# Shaping a minibinder for a DUF1801 protein

A tyrosine on a target loop stands out at this site, because every helix of the starting minibinder leans on it. The target is a DUF1801 domain-containing protein from a Paracoccaceae bacterium, and the binder is 64 residues long.

Target sequence: MLLDPHRLEEQLREATAIDTGVRDAYLTFAHARFPGETTVRPAGHGYIERELRFEAKGDWLYSAVLNQKWVLWYFRKPALNAGLIDPGETKERFPVSEETSRGEIKLRVRGSAEALAVLKWVGAE

Starting binder: HESRADYEARMETKRLAHEALDEISEAGGDVFDHFGFLKELAKLPPQTALRRVREWIAAWRARQ

Here is the predicted structure of the unmutated complex.
Amino acid sequence: MLLDPHRLEEQLREATAIDTGVRDAYLTFAHARFPGETTVRPAGHGYIERELRFEAKGDWLYSAVLNQKWVLWYFRKPALNAGLIDPGETKERFPVSEETSRGEIKLRVRGSAEALAVLKWVGAE
Amino acid sequence: HESRADYEARMETKRLAHEALDEISEAGGDVFDHFGFLKELAKLPPQTALRRVREWIAAWRARQ
């Protein structure tokens, strides 16, 4: 469930030069529906207001970070440690995904079709 | 009660931070590596934050 939809609108107004496909992907992520208690929260880090946080029961499972040419999707450590996301199977499904220096998995997403594929992978349909 | 100079510094710091994150992301960097710094930046007086964000950007570019 999307929390604080007004903050999402503000994020999109402040973001300039965003590719249309990237904007659509971010909106697709923002309106994701999970079968459990996972919430989607527009968020930031100090001056930066470009993130969606996917949280369940105090765990920050996934992040989507808005950039001009892609949405950076992260499978975060809590999701990996809980066994919600298998790294090997994720690499097979999304071969262009990368391991971060923190041991998380990131993926560049450029459109709604790619965003829906990620959501299906994490059980949000 | 914010002065014009402080307001302008705050706005410029915000603009530079967003621009830098796009640059880091495009170069293949991990934006999560920088969120701790960005959170601390927002706690500083605006003029100090502006100096620090410029230093951060310069340091990152020097390592590329």

The tyrosine is target Y47. Binder helix 1 runs past it toward target R50 and K69, while the following loop and helix 2 reach the strands bearing target V65 and Y74.

All structures and binding effects here are computed, not measured. Each variant is compared with the template, the best design so far.

## 1. What does S25T do in helix 1?

S25T gives a predicted loss of affinity. Serine hydrogen-bonds to target N67 and W70, whereas threonine gives up those bonds to rest against target L72. The salt bridge from binder D22 to target R50 also disappears, so the extra methyl group may shift the helix.

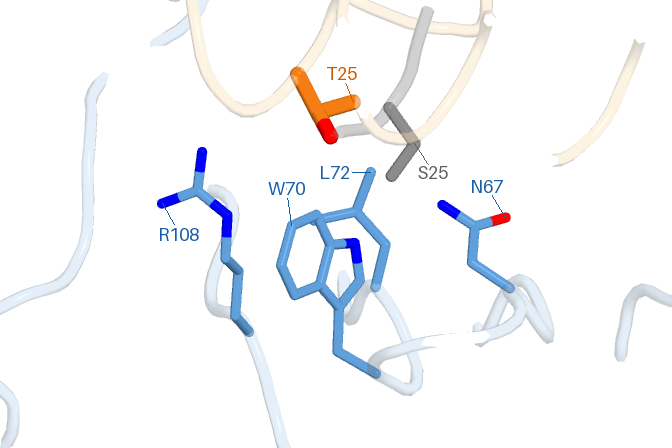
S25T near target N67, W70 and L72, with the old side chain gray, the new one orange and target residues blue. Dashes in these pictures mark polar contacts in a single prediction; the discussion ignores those that don't recur across predictions.

## 2. How do H18N and K39D fare together?

The pair is expected to enhance affinity, and both enter the template. In helix 1, N18 keeps histidine's contact with target I48 and hydrogen bonding to R50, though not its bond to the Y47 backbone. In helix 2, D39 hydrogen-bonds to target H45, which lysine only touches. Either short polar side chain could be responsible.

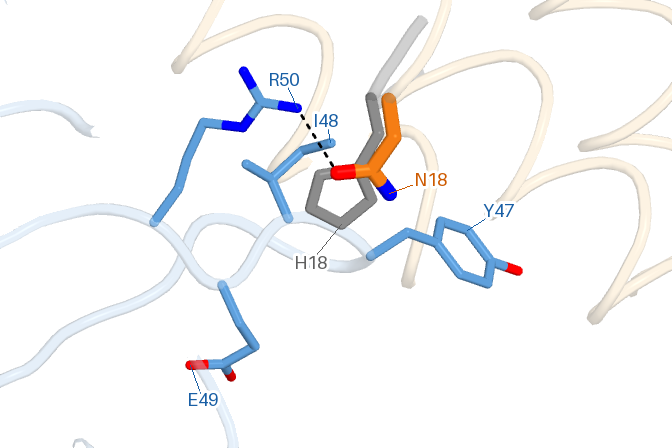
H18N beside target Y47, I48 and R50.

## 3. What follows from R10H with D39N?

A large predicted loss follows, with no reliable bound structure. In the template, R10 lies against target Y47 and D39 bonds to target H45. Shortening the former or neutralizing the latter may weaken these contacts.

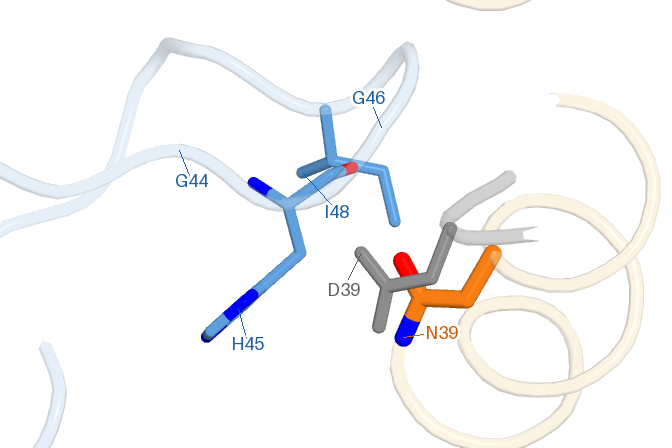
D39N beside target H45 and G46.

## 4. What does S25T do on the present template?

This time S25T brings a predicted gain and is kept. Here serine bonds only to target W70, while threonine hydrogen-bonds to target N67, touches L72 and bonds to R108 through its backbone. Since the two starting points differ only by H18N and K39D, the value of threonine evidently depends on the rest of the binder.

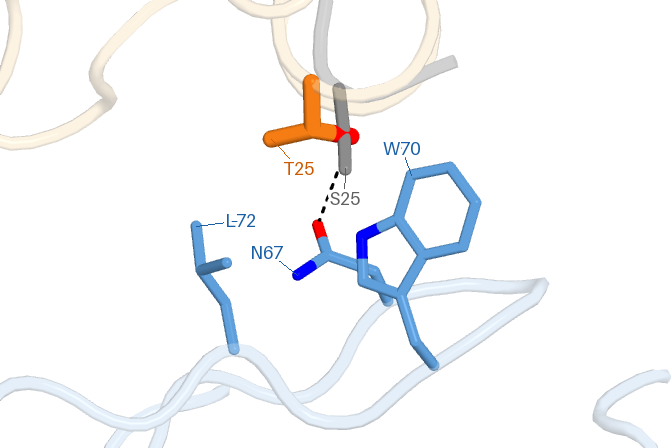
S25T among target N67, W70 and L72.

## 5. How does D22Y affect binding?

D22Y is expected to reduce affinity sharply. Tyrosine hydrogen-bonds to target R50 and touches N67, but cannot reproduce aspartate's salt bridge to that arginine. Binder N18 also loses its bonds to target R50, and binder E26 its salt bridge to target K69, suggesting that the ring disturbs the whole polar patch.

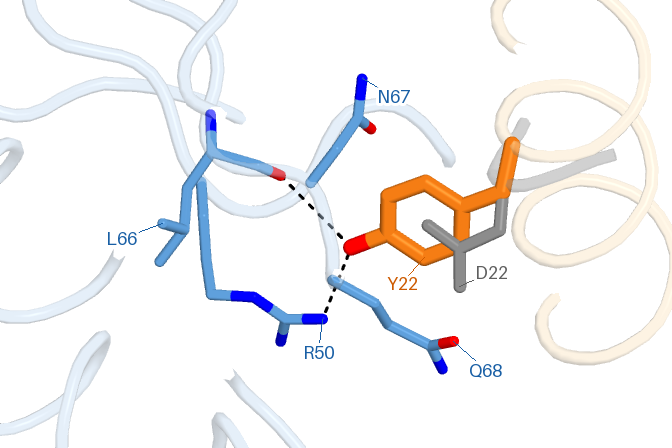
D22Y near target R50, N67 and Q68.

## 6. What happens with F32E in helix 2?

The result of F32E is a predicted loss. Phenylalanine nestles against target W60, S63, Y74 and R76. Glutamate retains the target Y74 contact and pairs with R76, but sits near the negative target E104. The salt bridge apparently cannot offset that repulsion and the lost aromatic packing.

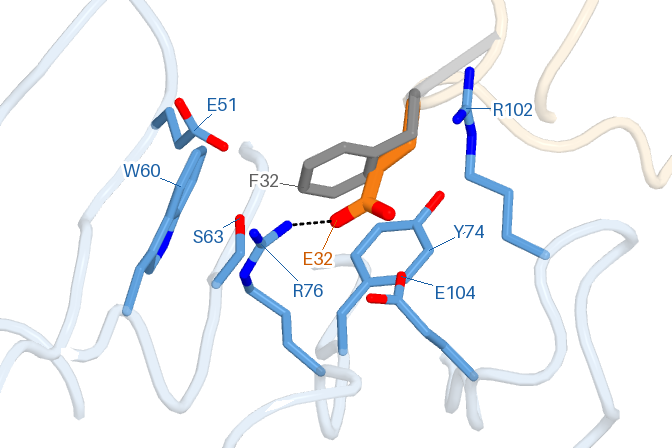
F32E among target W60, Y74, R76 and E104.

## 7. What comes of R10W plus G28W?

Predicted affinity falls steeply, and the binder cannot be placed with confidence. In the template, R10 touches target Y47 and the G28 backbone bonds to target K106. The binder loop may need glycine's flexibility or small size, although either tryptophan could be at fault.

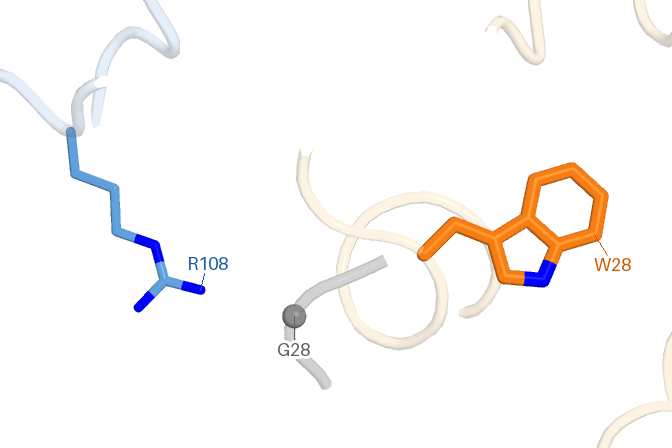
G28W near target R108, with the variant laid onto the template's pose.

## 8. How does D22Q combine with V31F?

Together they produce a large predicted loss. Q22 bonds to the target Q68 backbone but forfeits the salt bridge to R50. F31 keeps valine's contact with target V65, yet leaves Y74 for H45 and I48. The missing charge, the redirected packing or both may be to blame.

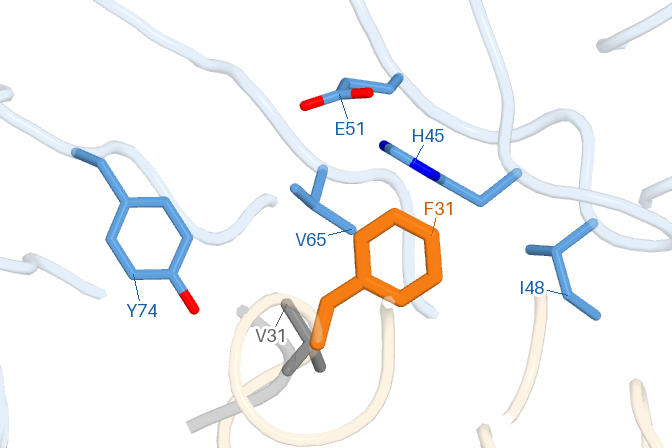
V31F among target H45, I48, V65 and Y74.

## 9. What is the effect of F32Y with D39K?

This variant is expected to reduce affinity. Y32 preserves the ring packing against target W60 and Y74 and adds hydrogen bonds to target E51 and S63. K39, however, loses aspartate's hold on target H45, which plausibly outweighs anything the tyrosine offers.

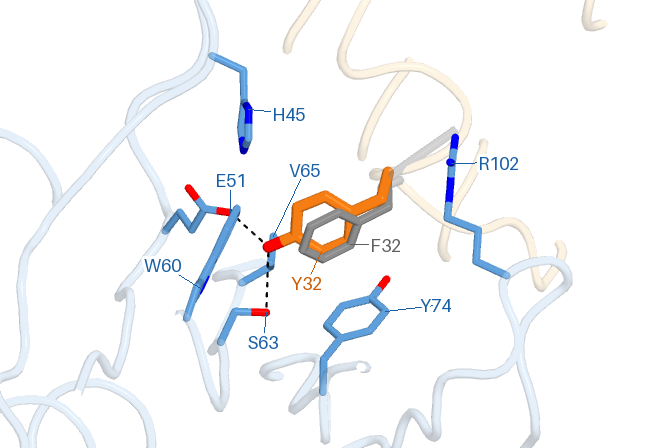
F32Y among target E51, W60, S63 and Y74.

## 10. What do K14V, G28Y and D33W do together?

They cause a large predicted loss and leave the binding geometry uncertain. The new side chains cannot form the salt bridges from binder K14 to target E14 and from binder D33 to target R102. A ring also replaces the loop glycine next to target K106, so no single cause can be picked out.

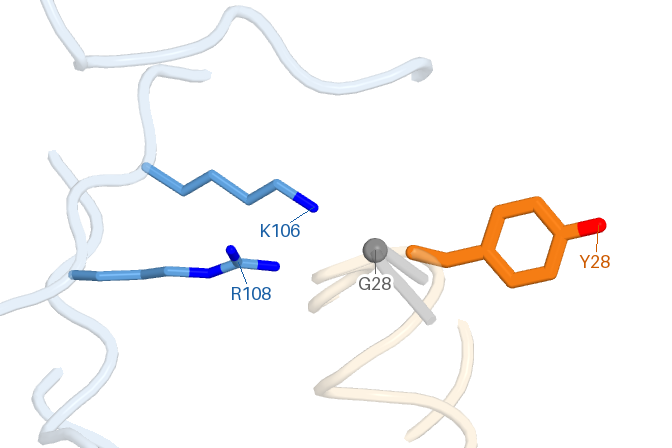
G28Y near target K106 and R108, with the variant laid onto the template's pose.

## 11. How does D22Q fare alone?

D22Q by itself is expected to reduce affinity greatly. The salt bridge to target R50 vanishes, and glutamine only grazes target Q68 and K69. Taken with D22Y, this suggests that the position prefers a short, negatively charged side chain.

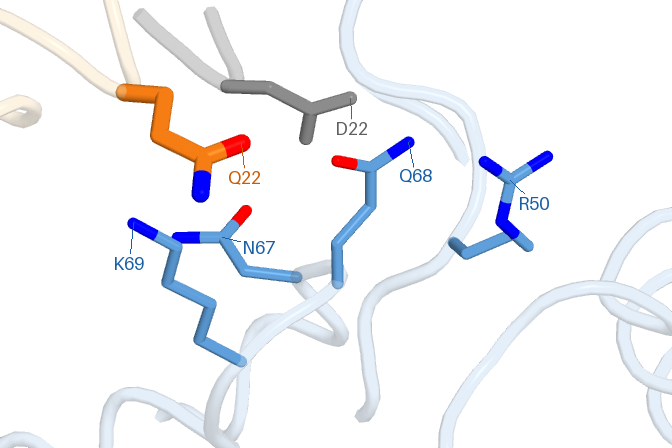
D22Q near target R50, Q68 and K69.

## 12. What results from T13I, N18F and G28D?

The combination yields a predicted loss. I13 touches target Y47 as threonine does, while F18 replaces hydrogen bonding to target R50 with simple packing. D28 gains a salt bridge to target R108 but approaches the like-charged target E98. The lost bonds or the repulsion could explain the decline.

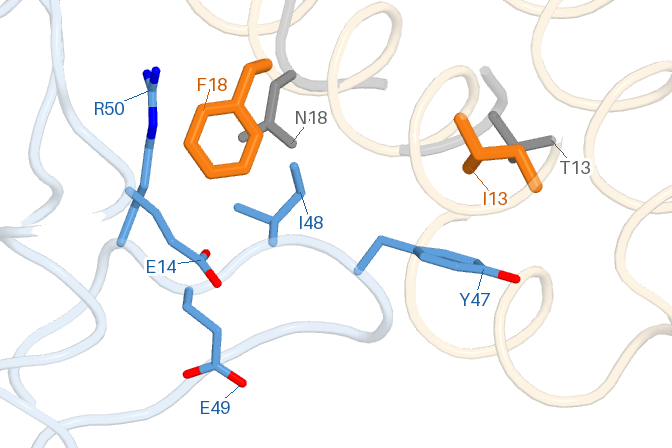
N18F and T13I near target Y47, I48 and R50.

## 13. How does helix 1 respond to T25W and E26F?

The predicted loss is large, and no dependable model of the complex emerges. In the template, T25 fits against target N67 and L72, and E26 pairs with target K69. Tryptophan may be too bulky here, and phenylalanine cannot supply the charge.

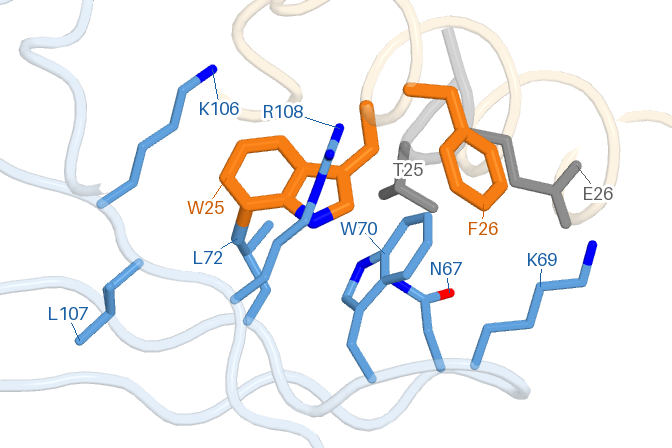
T25W and E26F near target N67, K69, W70 and L72.

## 14. What happens when D30E accompanies F32Y?

The outcome is a predicted gain, and both mutations join the template. E30 keeps aspartate's hydrogen bond to target Y74 and, being longer, forms a salt bridge with target K106. Y32 retains aromatic packing while hydrogen-bonding to target E51 and S63. This fits the idea that D39K is the liability in variant 9, though F32Y is not tested alone.

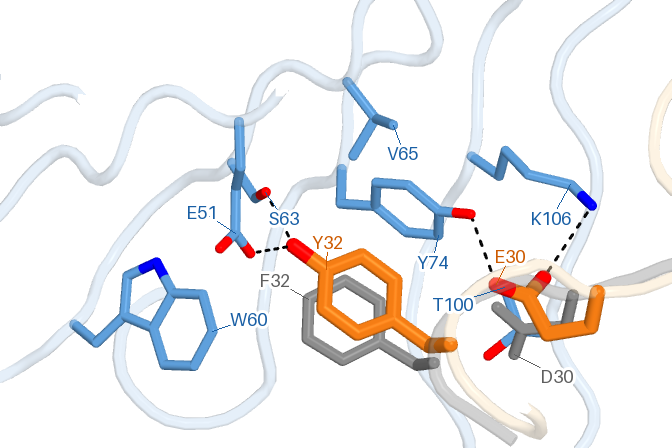
F32Y and D30E among target E51, S63, Y74 and K106.

## 15. What do L21Q, F35S and L41M change?

They are expected to reduce affinity severely, and the bound arrangement is unresolved. In the template, L21 rests on target I48 and R50, F35 on target H45, and L41 on target Y47. Making positions 21 and 35 polar probably erodes this hydrophobic face, but the effects cannot be separated.

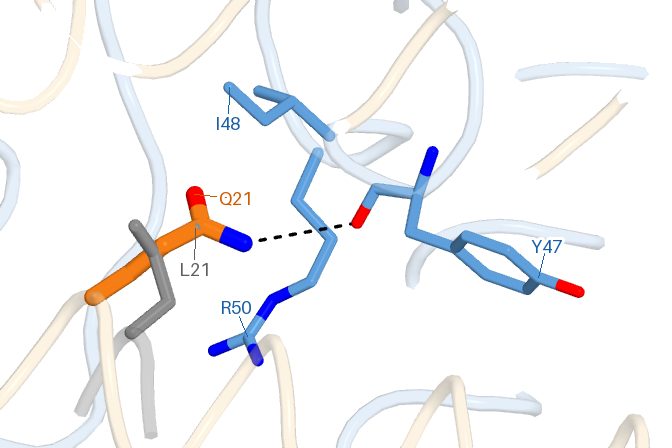
L21Q beside target Y47, I48 and R50.

## 16. Does F37V make a difference?

F37V leads to a large predicted loss, with no trustworthy placement on the target. F37 has no lasting target contact, so the interface does not explain this. Its ring may support the binder's own fold.

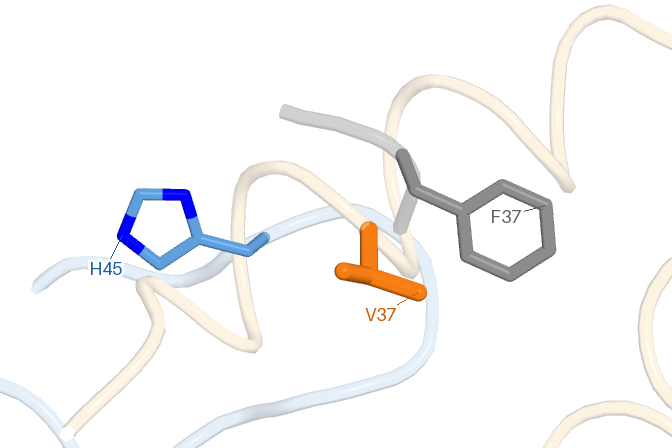
F37V and target H45, with the variant laid onto the template's pose.

## 17. What is the effect of E26Y?

E26Y is expected to reduce affinity substantially. Tyrosine still lies against target K69 but lacks glutamate's salt bridge to it. Binder D22 and T25 also lose hydrogen bonds to target Q68 and W70, respectively, and new bonds elsewhere apparently do not compensate.

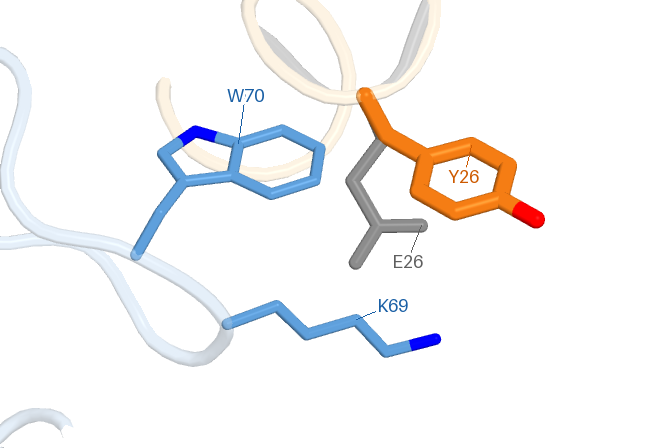
E26Y beside target K69 and W70.

## 18. How does helix 2 respond to H34L, G36D and L38M?

These mutations give a predicted gain and are all kept. Previously unengaged positions join the interface: L34 meets the nonpolar target I48, and D36 forms a salt bridge with target R102. M38 settles against target Y47, whereas leucine only brushes that loop. Any of these could contribute, even as binder N18 loses contacts with target I48 and R50.

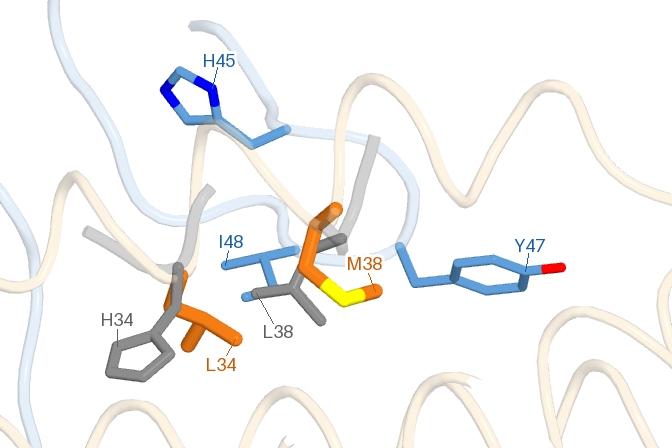
L38M and H34L near target H45, Y47 and I48.

## What does this target want from a binder?

Variant 18 is the best design overall, with a large predicted gain over the start. It carries H18N, S25T, D30E, F32Y, H34L, G36D, L38M and K39D.

Final binder: HESRADYEARMETKRLANEALDEITEAGGEVYDLFDFMDELAKLPPQTALRRVREWIAAWRARQ

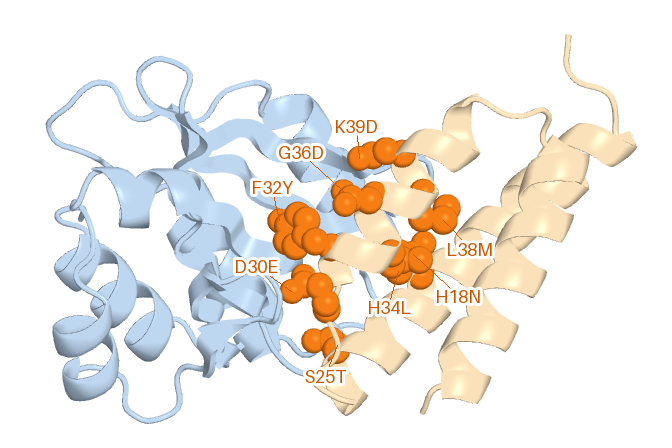
The final complex, with the target pale blue, the binder pale orange and side chains that differ from the start as orange spheres.

The predictions favor a hydrophobic face, made of binder L21, V31, L34, F35 and M38, over target Y47, I48, V65 and Y74. Binder R10, T13 and K14 help enclose target Y47. Binder position 32 suits an aromatic ring, with tyrosine also reaching target E51 and S63.

Around this face, they favor acidic side chains: binder E26 for target K69, binder D33 and D36 for target R102, and binder D39 for target H45. Single mutations support binder E26 and D22 most directly, although D22 contacts target Q68 in the final model and no longer pairs with R50. Binder position 25 suits a small hydroxyl-bearing residue, with context deciding between serine and threonine.

The predictions disfavor neutralizing binder D22 or E26, placing an acid at position 32, and shrinking F37 to valine despite its lack of steady target contact. Replacing binder G28, enlarging position 25 and making the hydrophobic face polar also look risky, though that evidence comes only from combined mutations.